# Mutating a minibinder against the nuclease SfsA

The target is the DNA/RNA nuclease SfsA from Eubacteriales.

Target sequence: MQLPVKIIRGIFIEELKNRFLCSVLIDDTLIECYVPSSCRLGNFLELSGKQVLLVPTQSPKARTRYALLAIPYKRSYILLNTGLSNKIIEESIKRRYFSFMGKRNQLMREHVIDGYKSDLYVKDSDTLIEIKSVISLNRVADFPTVFSERSLMQLNQIYELLCKGHHAAFIITSLNPYVKEIHMDRDSKLYEAMQPCLEKGMQLMAFSIGFSKEEIMIKNKLPIL

Starting binder: MTREEALAVISAIEDAANSGDEETFEELVNEGTKDPNFKEVVEQLDPLDDDEFDKALVRFLLG

Computed backbone of the complex, before any changes:
């Protein structure tokens, strides 16, 4: 996925008392920026005083001009926008990684069935796709990183849909391209809820996401051990 | 807005962040921050770690 906008550089100053907003120093001016992340980034990353990459906001009604994109890490970047995982998987759906789904010509976003909203839906094969992002500085990323009652609810809903004859895939993405493995916490409540889904044929996959030369892409398929 | 309405807006912001719908994310954050009750609720939730934050939203949705 090519980014069609100019990337701006700044120095991250602080999270605001609203977790969807932060303060960034851009050209000696303190500017409010969006944090388009479904998790609190400060739990996983030390951002204060670090260079960050930003993109212009998308909405003409936005309260501020920029949103967080990435932080430099080693010789690459860690992405800070968790929703980019959905976009990359969507763009890559016809890749051979996903051939187990069969035909993948009709892809929908945020499809709702029986109160469950999937991240993606392959209509051709009736496959519901749930995508979870992780941010880890380790070569082996633990999953789940935090307890999520929402994720438990989603897995219970997916189980019911699998019992009705739908198909499903659960995809873990690492926004750090240096992660080489996902470690599944098999003692977690999330894994306990996942087991019935796996027994009903839900596919479990993981990928690392890279960012280079203003392009975001799947870097590697990751083992889940 | 009410506390319940603020929690619903926060949940919608989380959904937009999860889906990568940046335009909706930005619009909901902008509109929410114009409401002093939304601002108060967001600030009350700010000290929570991610699991307690998620519990607050899910328990609201479940009733």
């Amino acid at each position: 996925m090519q980014l069609p906008v100019k990337i701006i550089r700044g120095i991250f100053i602080e999270e605001l008392k609203n977790r969807f907003l932060c303060s960034v120093l851009i050209d000696d001016t303190l500017i409010e920026c969006y944090v388009p992340s479904s998790c609190r980034l400060g739990n996983f990353l030390e951002l204060s005083g670090k260079q960050v990459l930003l993109v212009p906001t998308q909405s003409p009604k936005a309260r501020t001009r920029y949103a967080l994109l990435a932080i430099p890490y080693k010789r690459s970047y860690i992405l800070l926008n968790t929703g980019l995982s959905n976009k990359i998987i969507e763009e890559s759906i016809k890749r051979r990684y996903f051939s187990f789904m069969g035909k993948r010509n009709q892809l929908m976003r945020e499809h709702v069935i029986d109160g469950y909203k999937s991240d993606l839906y392959v209509k051709d094969s009736d496959t519901l796709i749930e995508i979870k992002s992780v941010i880890s500085l380790n070569r082996v990323a633990d999953f789940p990183t935090v307890f999520s009652e929402r994720s438990l609810m989603q897995l219970n809903q997916i189980y019911e849909l699998l019992c009705k004859g739908h198909h499903a895939a659960f995809i873990i993405t690492s926004l750090n391209p240096y992660v080489k493995e996902i470690h599944m916490d098999r003692d977690s409540k999330l894994y306990e809820a996942m087991q019935p889904c796996l027994e009903k044929g839900m596919q479990l996959m993981a990928f690392s996401i890279g960012f280079s030369k203003e392009e975001i892409m799947i870097k590697n398929k990751l083992p889940i051990l | 807005m009410t506390r319940e309405e603020a929690l619903a807006v926060i949940s919608a912001i989380e959904d937009a962040a999860n889906s990568g719908d940046e335009e909706t994310f930005e619009e909901l954050v902008n509109e929410g921050t114009k409401d002093p009750n939304f601002k108060e609720v967001v600030e009350q939730l700010d000290p929570l770690d991610d699991d307690e934050f998620d519990k607050a939203l899910v328990r609201f949705l479940l009733g």

All structures and binding effects here are computed predictions, not measurements.

## Round 1: L57M

With L57M, the binder is predicted to grip the target worse than the starting design, which remains the current lead. Neither leucine nor methionine makes a steady target contact from this helix 4 position, so the contacts do not explain the loss.

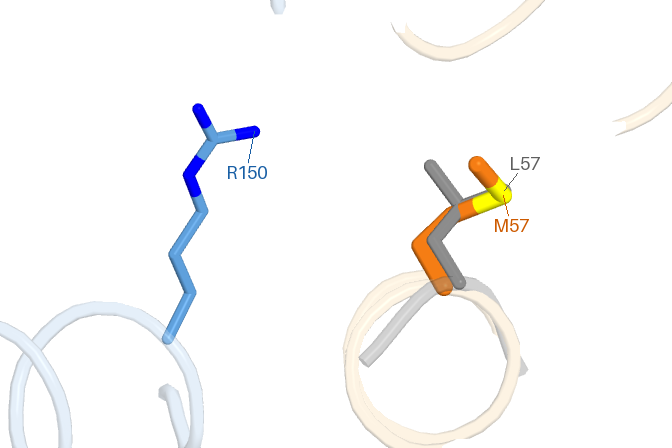
Binder mutation L57M with target R150, showing the old side chain in gray, the new one in orange and the target in blue. In every panel, a dashed line is a polar contact in that particular model; the text counts only contacts that most of the models share.

## Round 2: L61H

L61H on the binder leaves predicted binding flat and is not kept. This helix 4 leucine only grazes target R150, and the more polar histidine has no lasting contact, suggesting little was at stake.

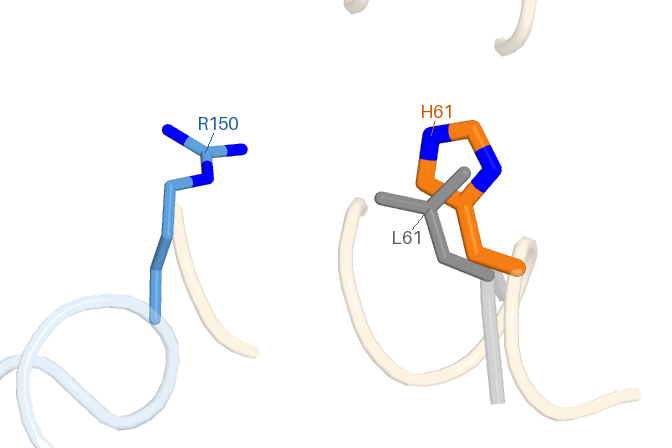
Binder mutation L61H with target R150.

## Round 3: V29F

Predicted affinity following V29F turns out far lower. In helix 2, valine nestles against target F20, L21 and Y34, whereas the phenylalanine variant cannot be placed reliably. This hydrophobic patch probably lacks room for the ring.

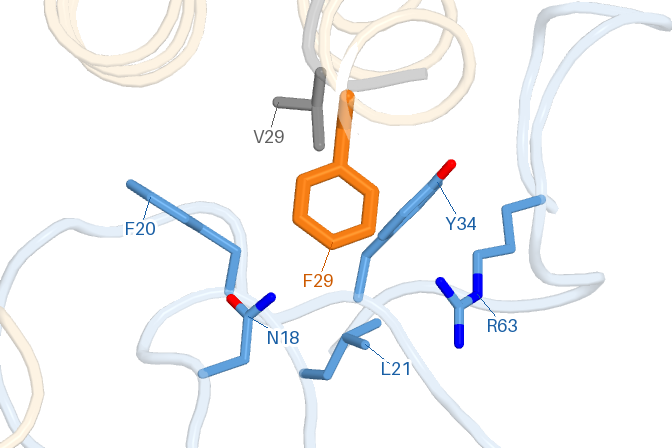
Binder mutation V29F with target F20, L21 and Y34.

## Round 4: E26L

Following E26L, the modelled complex shows severely impaired binding. The helix 2 glutamate lies against target Y34, T57 and Q58, hydrogen-bonds to the backbone of Q58 and S59, and bonds to Y34 through its own backbone. The variant has no dependable pose, plausibly because leucine's side chain cannot hydrogen-bond to that loop.

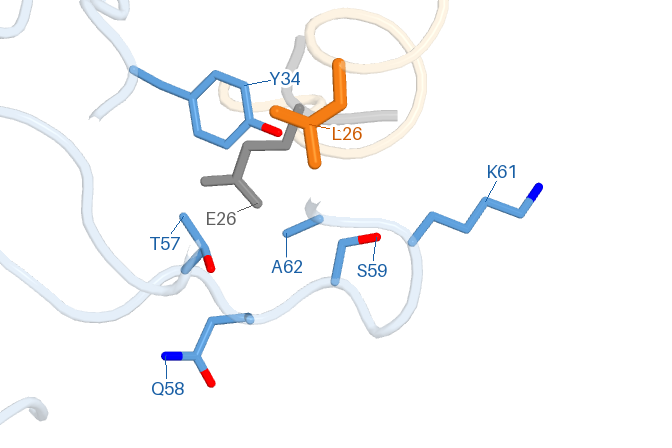
Binder mutation E26L with target Y34, T57, Q58 and S59.

## Round 5: D46N

With D46N, the predicted grip is about the same, and the lead stands. In helix 3, asparagine retains the packing against target K17 and the backbone hydrogen bond to target R40, but loses the R40 salt bridge. That charge pair appears dispensable, although contacts also shift elsewhere.

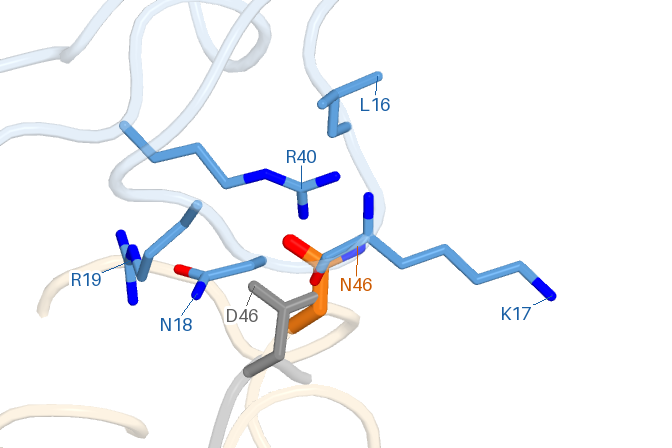
Binder mutation D46N with target K17 and R40.

## Round 6: N30S

N30S on the binder raises predicted binding, and this variant becomes the current lead. In helix 2, serine preserves asparagine's hydrogen bond to the target K61 backbone and its contact with R63, while also meeting A62. The shorter polar side chain may let this target loop sit more snugly.

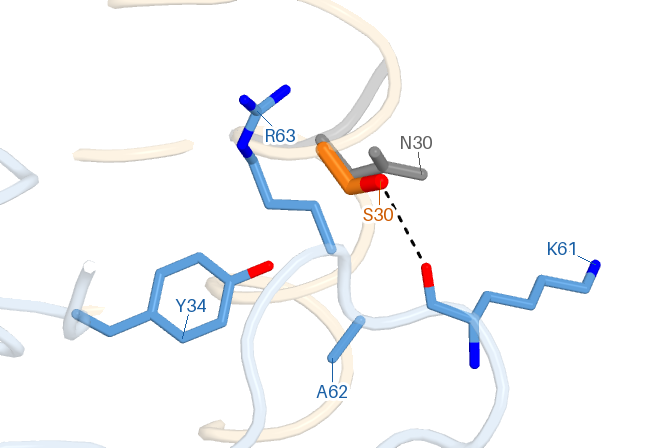
Binder mutation N30S with target K61, A62 and R63.

## Round 7: A17G

Computed affinity following A17G comes out lower than for the N30S lead. The helix 1 alanine brushes target P36, S37, S38, T82 and G83. Glycine gains a backbone hydrogen bond to T82, but losing the methyl group and making the helix more flexible likely cost more.

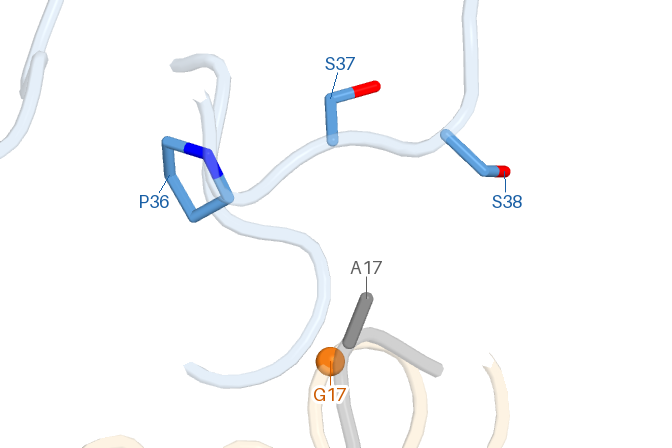
Binder mutation A17G with target P36, S37 and S38.

## Round 8: D50E

Following D50E, the complex shows much weaker predicted binding. The helix 4 aspartate forms a salt bridge with target R19, rests against C39 and R40, and hydrogen-bonds to N43 and the R40 backbone. Glutamate keeps only the salt bridge, suggesting that its extra methylene pushes the carboxylate out of a closely fitted site.

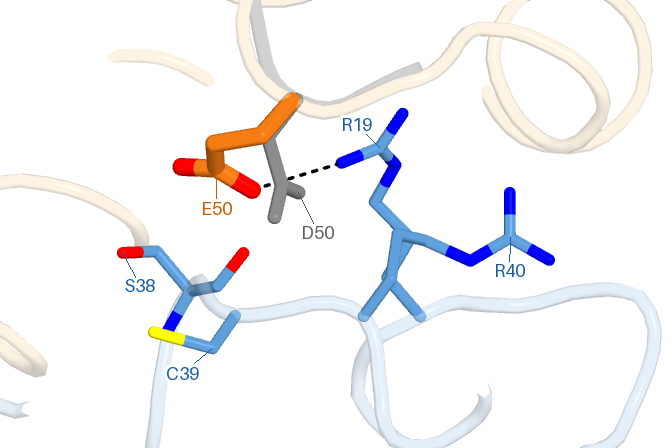
Binder mutation D50E with target R19, C39 and R40, the old binder superimposed on the new pose.

## Round 9: E14I

With E14I, the binder is expected to hold the target about equally well, so the lead is unchanged. In helix 1, isoleucine packs against target F20 and S38, which glutamate only skims. Any benefit may be offset elsewhere, as binder S30 loses contact with target A62.

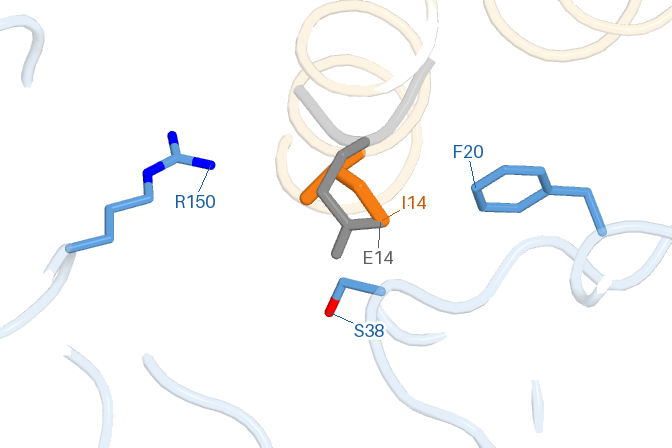
Binder mutation E14I with target F20, S38 and R150.

## Round 10: D46S

D46S on the binder lifts predicted binding, making N30S/D46S the current lead. Serine gives up aspartate's links to target R40, instead hydrogen-bonding to the backbone of target K17 and R19 and packing against target N18 and R19. Since neutral asparagine brought no gain, the benefit probably comes from how the small hydroxyl side chain fits this loop, beyond simply removing charge.

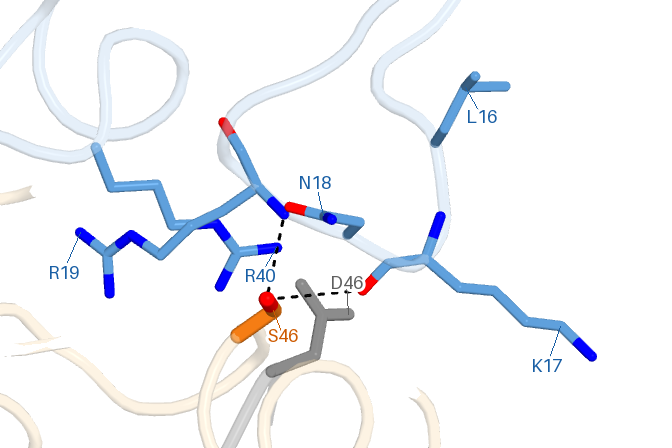
Binder mutation D46S with target K17, N18, R19 and R40.

## Round 11: E23L

Predicted affinity following E23L is far lower. The helix 2 glutamate leans on target S59, and the leucine variant yields no trustworthy pose. A hydrophobic group may suit this polar loop poorly, but that modest contact does not explain so large a drop.

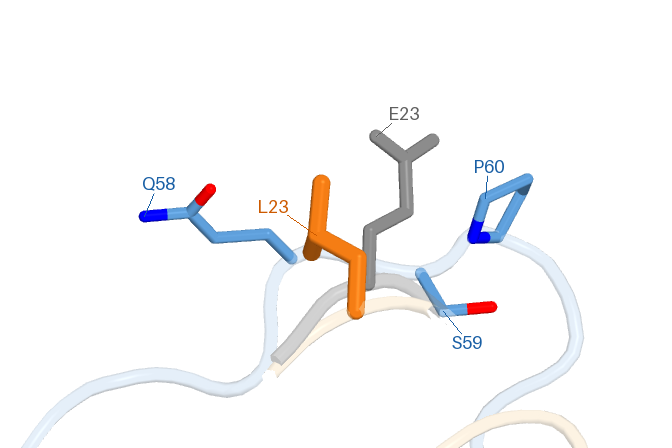
Binder mutation E23L with target Q58, S59 and P60.

## Round 12: D50T

Following D50T, the modelled complex shows impaired binding. Threonine keeps the contact with target C39 and the hydrogen bond to the R40 backbone, but loses the R19 salt bridge. Together with D50E, this suggests the site needs both aspartate's charge and its short reach.

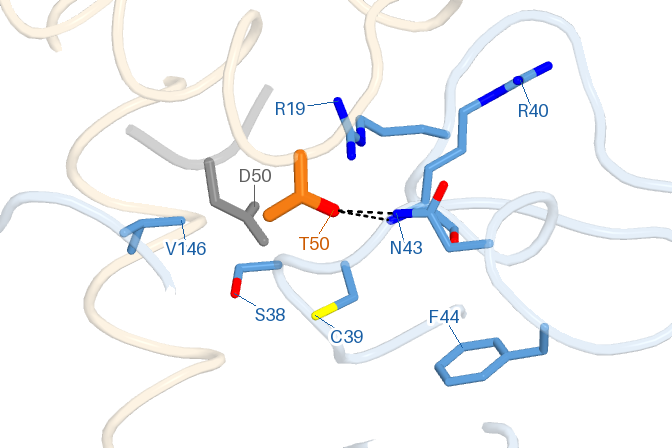
Binder mutation D50T with target R19, C39 and R40.

## Round 13: A17I

With A17I, the binder is predicted to grip better, and A17I/N30S/D46S becomes the current lead. Where alanine rests on target S37, isoleucine spans F20, P36, S37 and S38. The broader packing seems to outweigh a lost hydrogen bond from binder N18 to target S38. The trend from glycine through alanine to isoleucine suggests space that rewards hydrophobic filling.

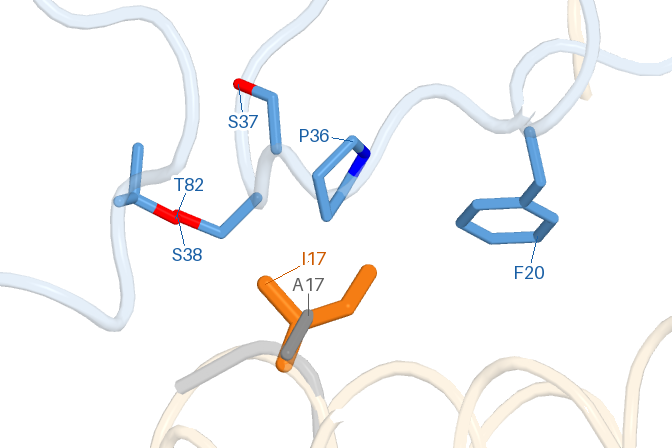
Binder mutation A17I with target F20, P36, S37 and S38.

## Round 14: F53L

F53L on the binder sends predicted binding sharply down from the current lead. The helix 4 phenylalanine lies against target R19, which leucine hardly reaches. A broad aromatic face likely supports arginine better. The effect also spreads, with binder I17 losing contact with target S38, and binder V42 with target F20.

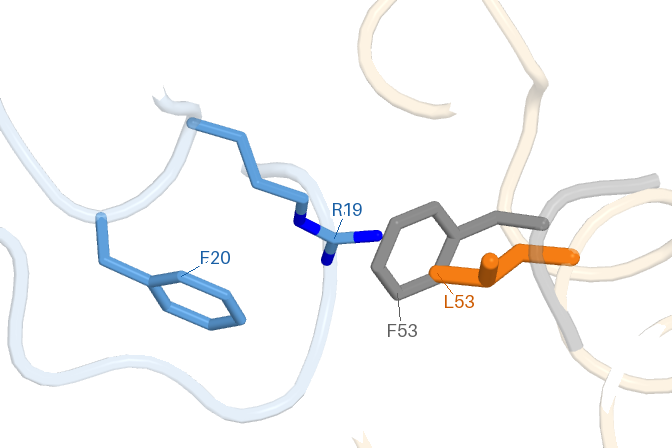
Binder mutation F53L with target R19 and F20.

## Round 15: L45I

Computed affinity following L45I turns out much lower. The helix 3 leucine only brushes target R19. Isoleucine gains a backbone hydrogen bond to target R40, but binder S46 stops packing against target N18, as does binder D50 against target C39. Branching closer to the backbone may distort the helix and unsettle these contacts.

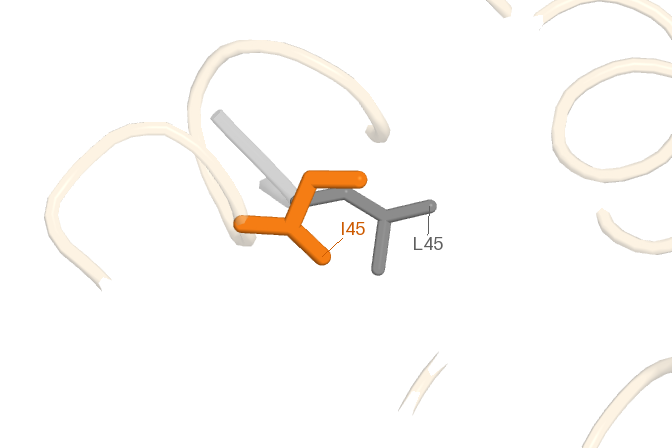
Binder mutation L45I, with no target residue near enough to draw.

## Round 16: F25W

Following F25W, the complex shows greatly weakened predicted binding. The helix 2 phenylalanine sits among target F20, Y34, V35 and P36. The tryptophan variant has no reliable placement, possibly because its larger ring system cannot fit there.

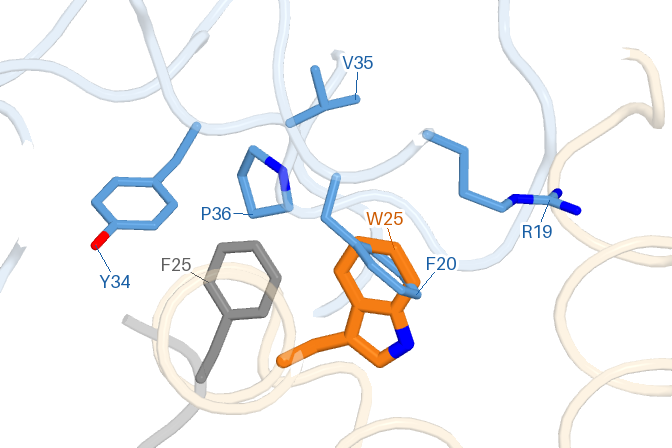
Binder mutation F25W with target F20, Y34, V35 and P36, the variant superimposed on the earlier design's pose.

## Round 17: F25Y

With F25Y, the predicted grip is far worse. Tyrosine still meets target Y34 and P36 but loses F20 and V35. As with tryptophan, added size and polarity seem ill suited to this hydrophobic site.

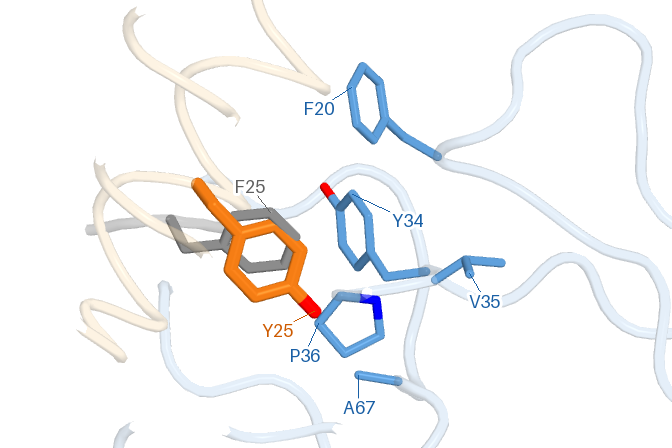
Binder mutation F25Y with target F20, Y34, V35 and P36.

## The best design

The best design carries A17I/N30S/D46S. It is predicted to bind far better than the start, and its interface is modelled with confidence.

Final binder: MTREEALAVISAIEDAINSGDEETFEELVSEGTKDPNFKEVVEQLSPLDDDEFDKALVRFLLG

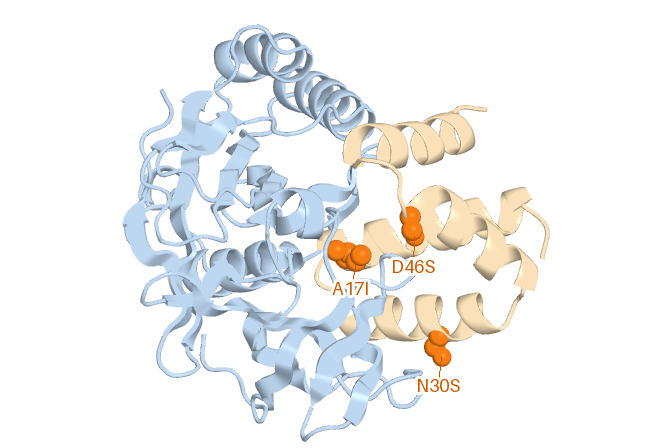
The final complex, with the target pale blue, the binder pale orange and the side chains that differ from the start as orange spheres.

## What SfsA wants from a binder

The predictions favor closely fitted hydrophobic side chains around target F20 and the Y34–S38 stretch: isoleucine at binder position 17, phenylalanine at 25 and valine at 29. Along the target's Q58–R63 loop they favor polar binder residues, with glutamate at 23 and with E26 and the small S30 hydrogen-bonding to the target backbone. Around target R19, they favor binder S46 for backbone hydrogen bonds, D50 for a short, negatively charged side chain and F53 for aromatic packing.

On the binder, the predictions argue against larger side chains at 25 or 29, glycine at 17, leucine at 23, 26 or 53, and lengthening or neutralizing D50. They also favor keeping binder L45 and L57, where even conservative mutations are costly despite little direct contact with the target.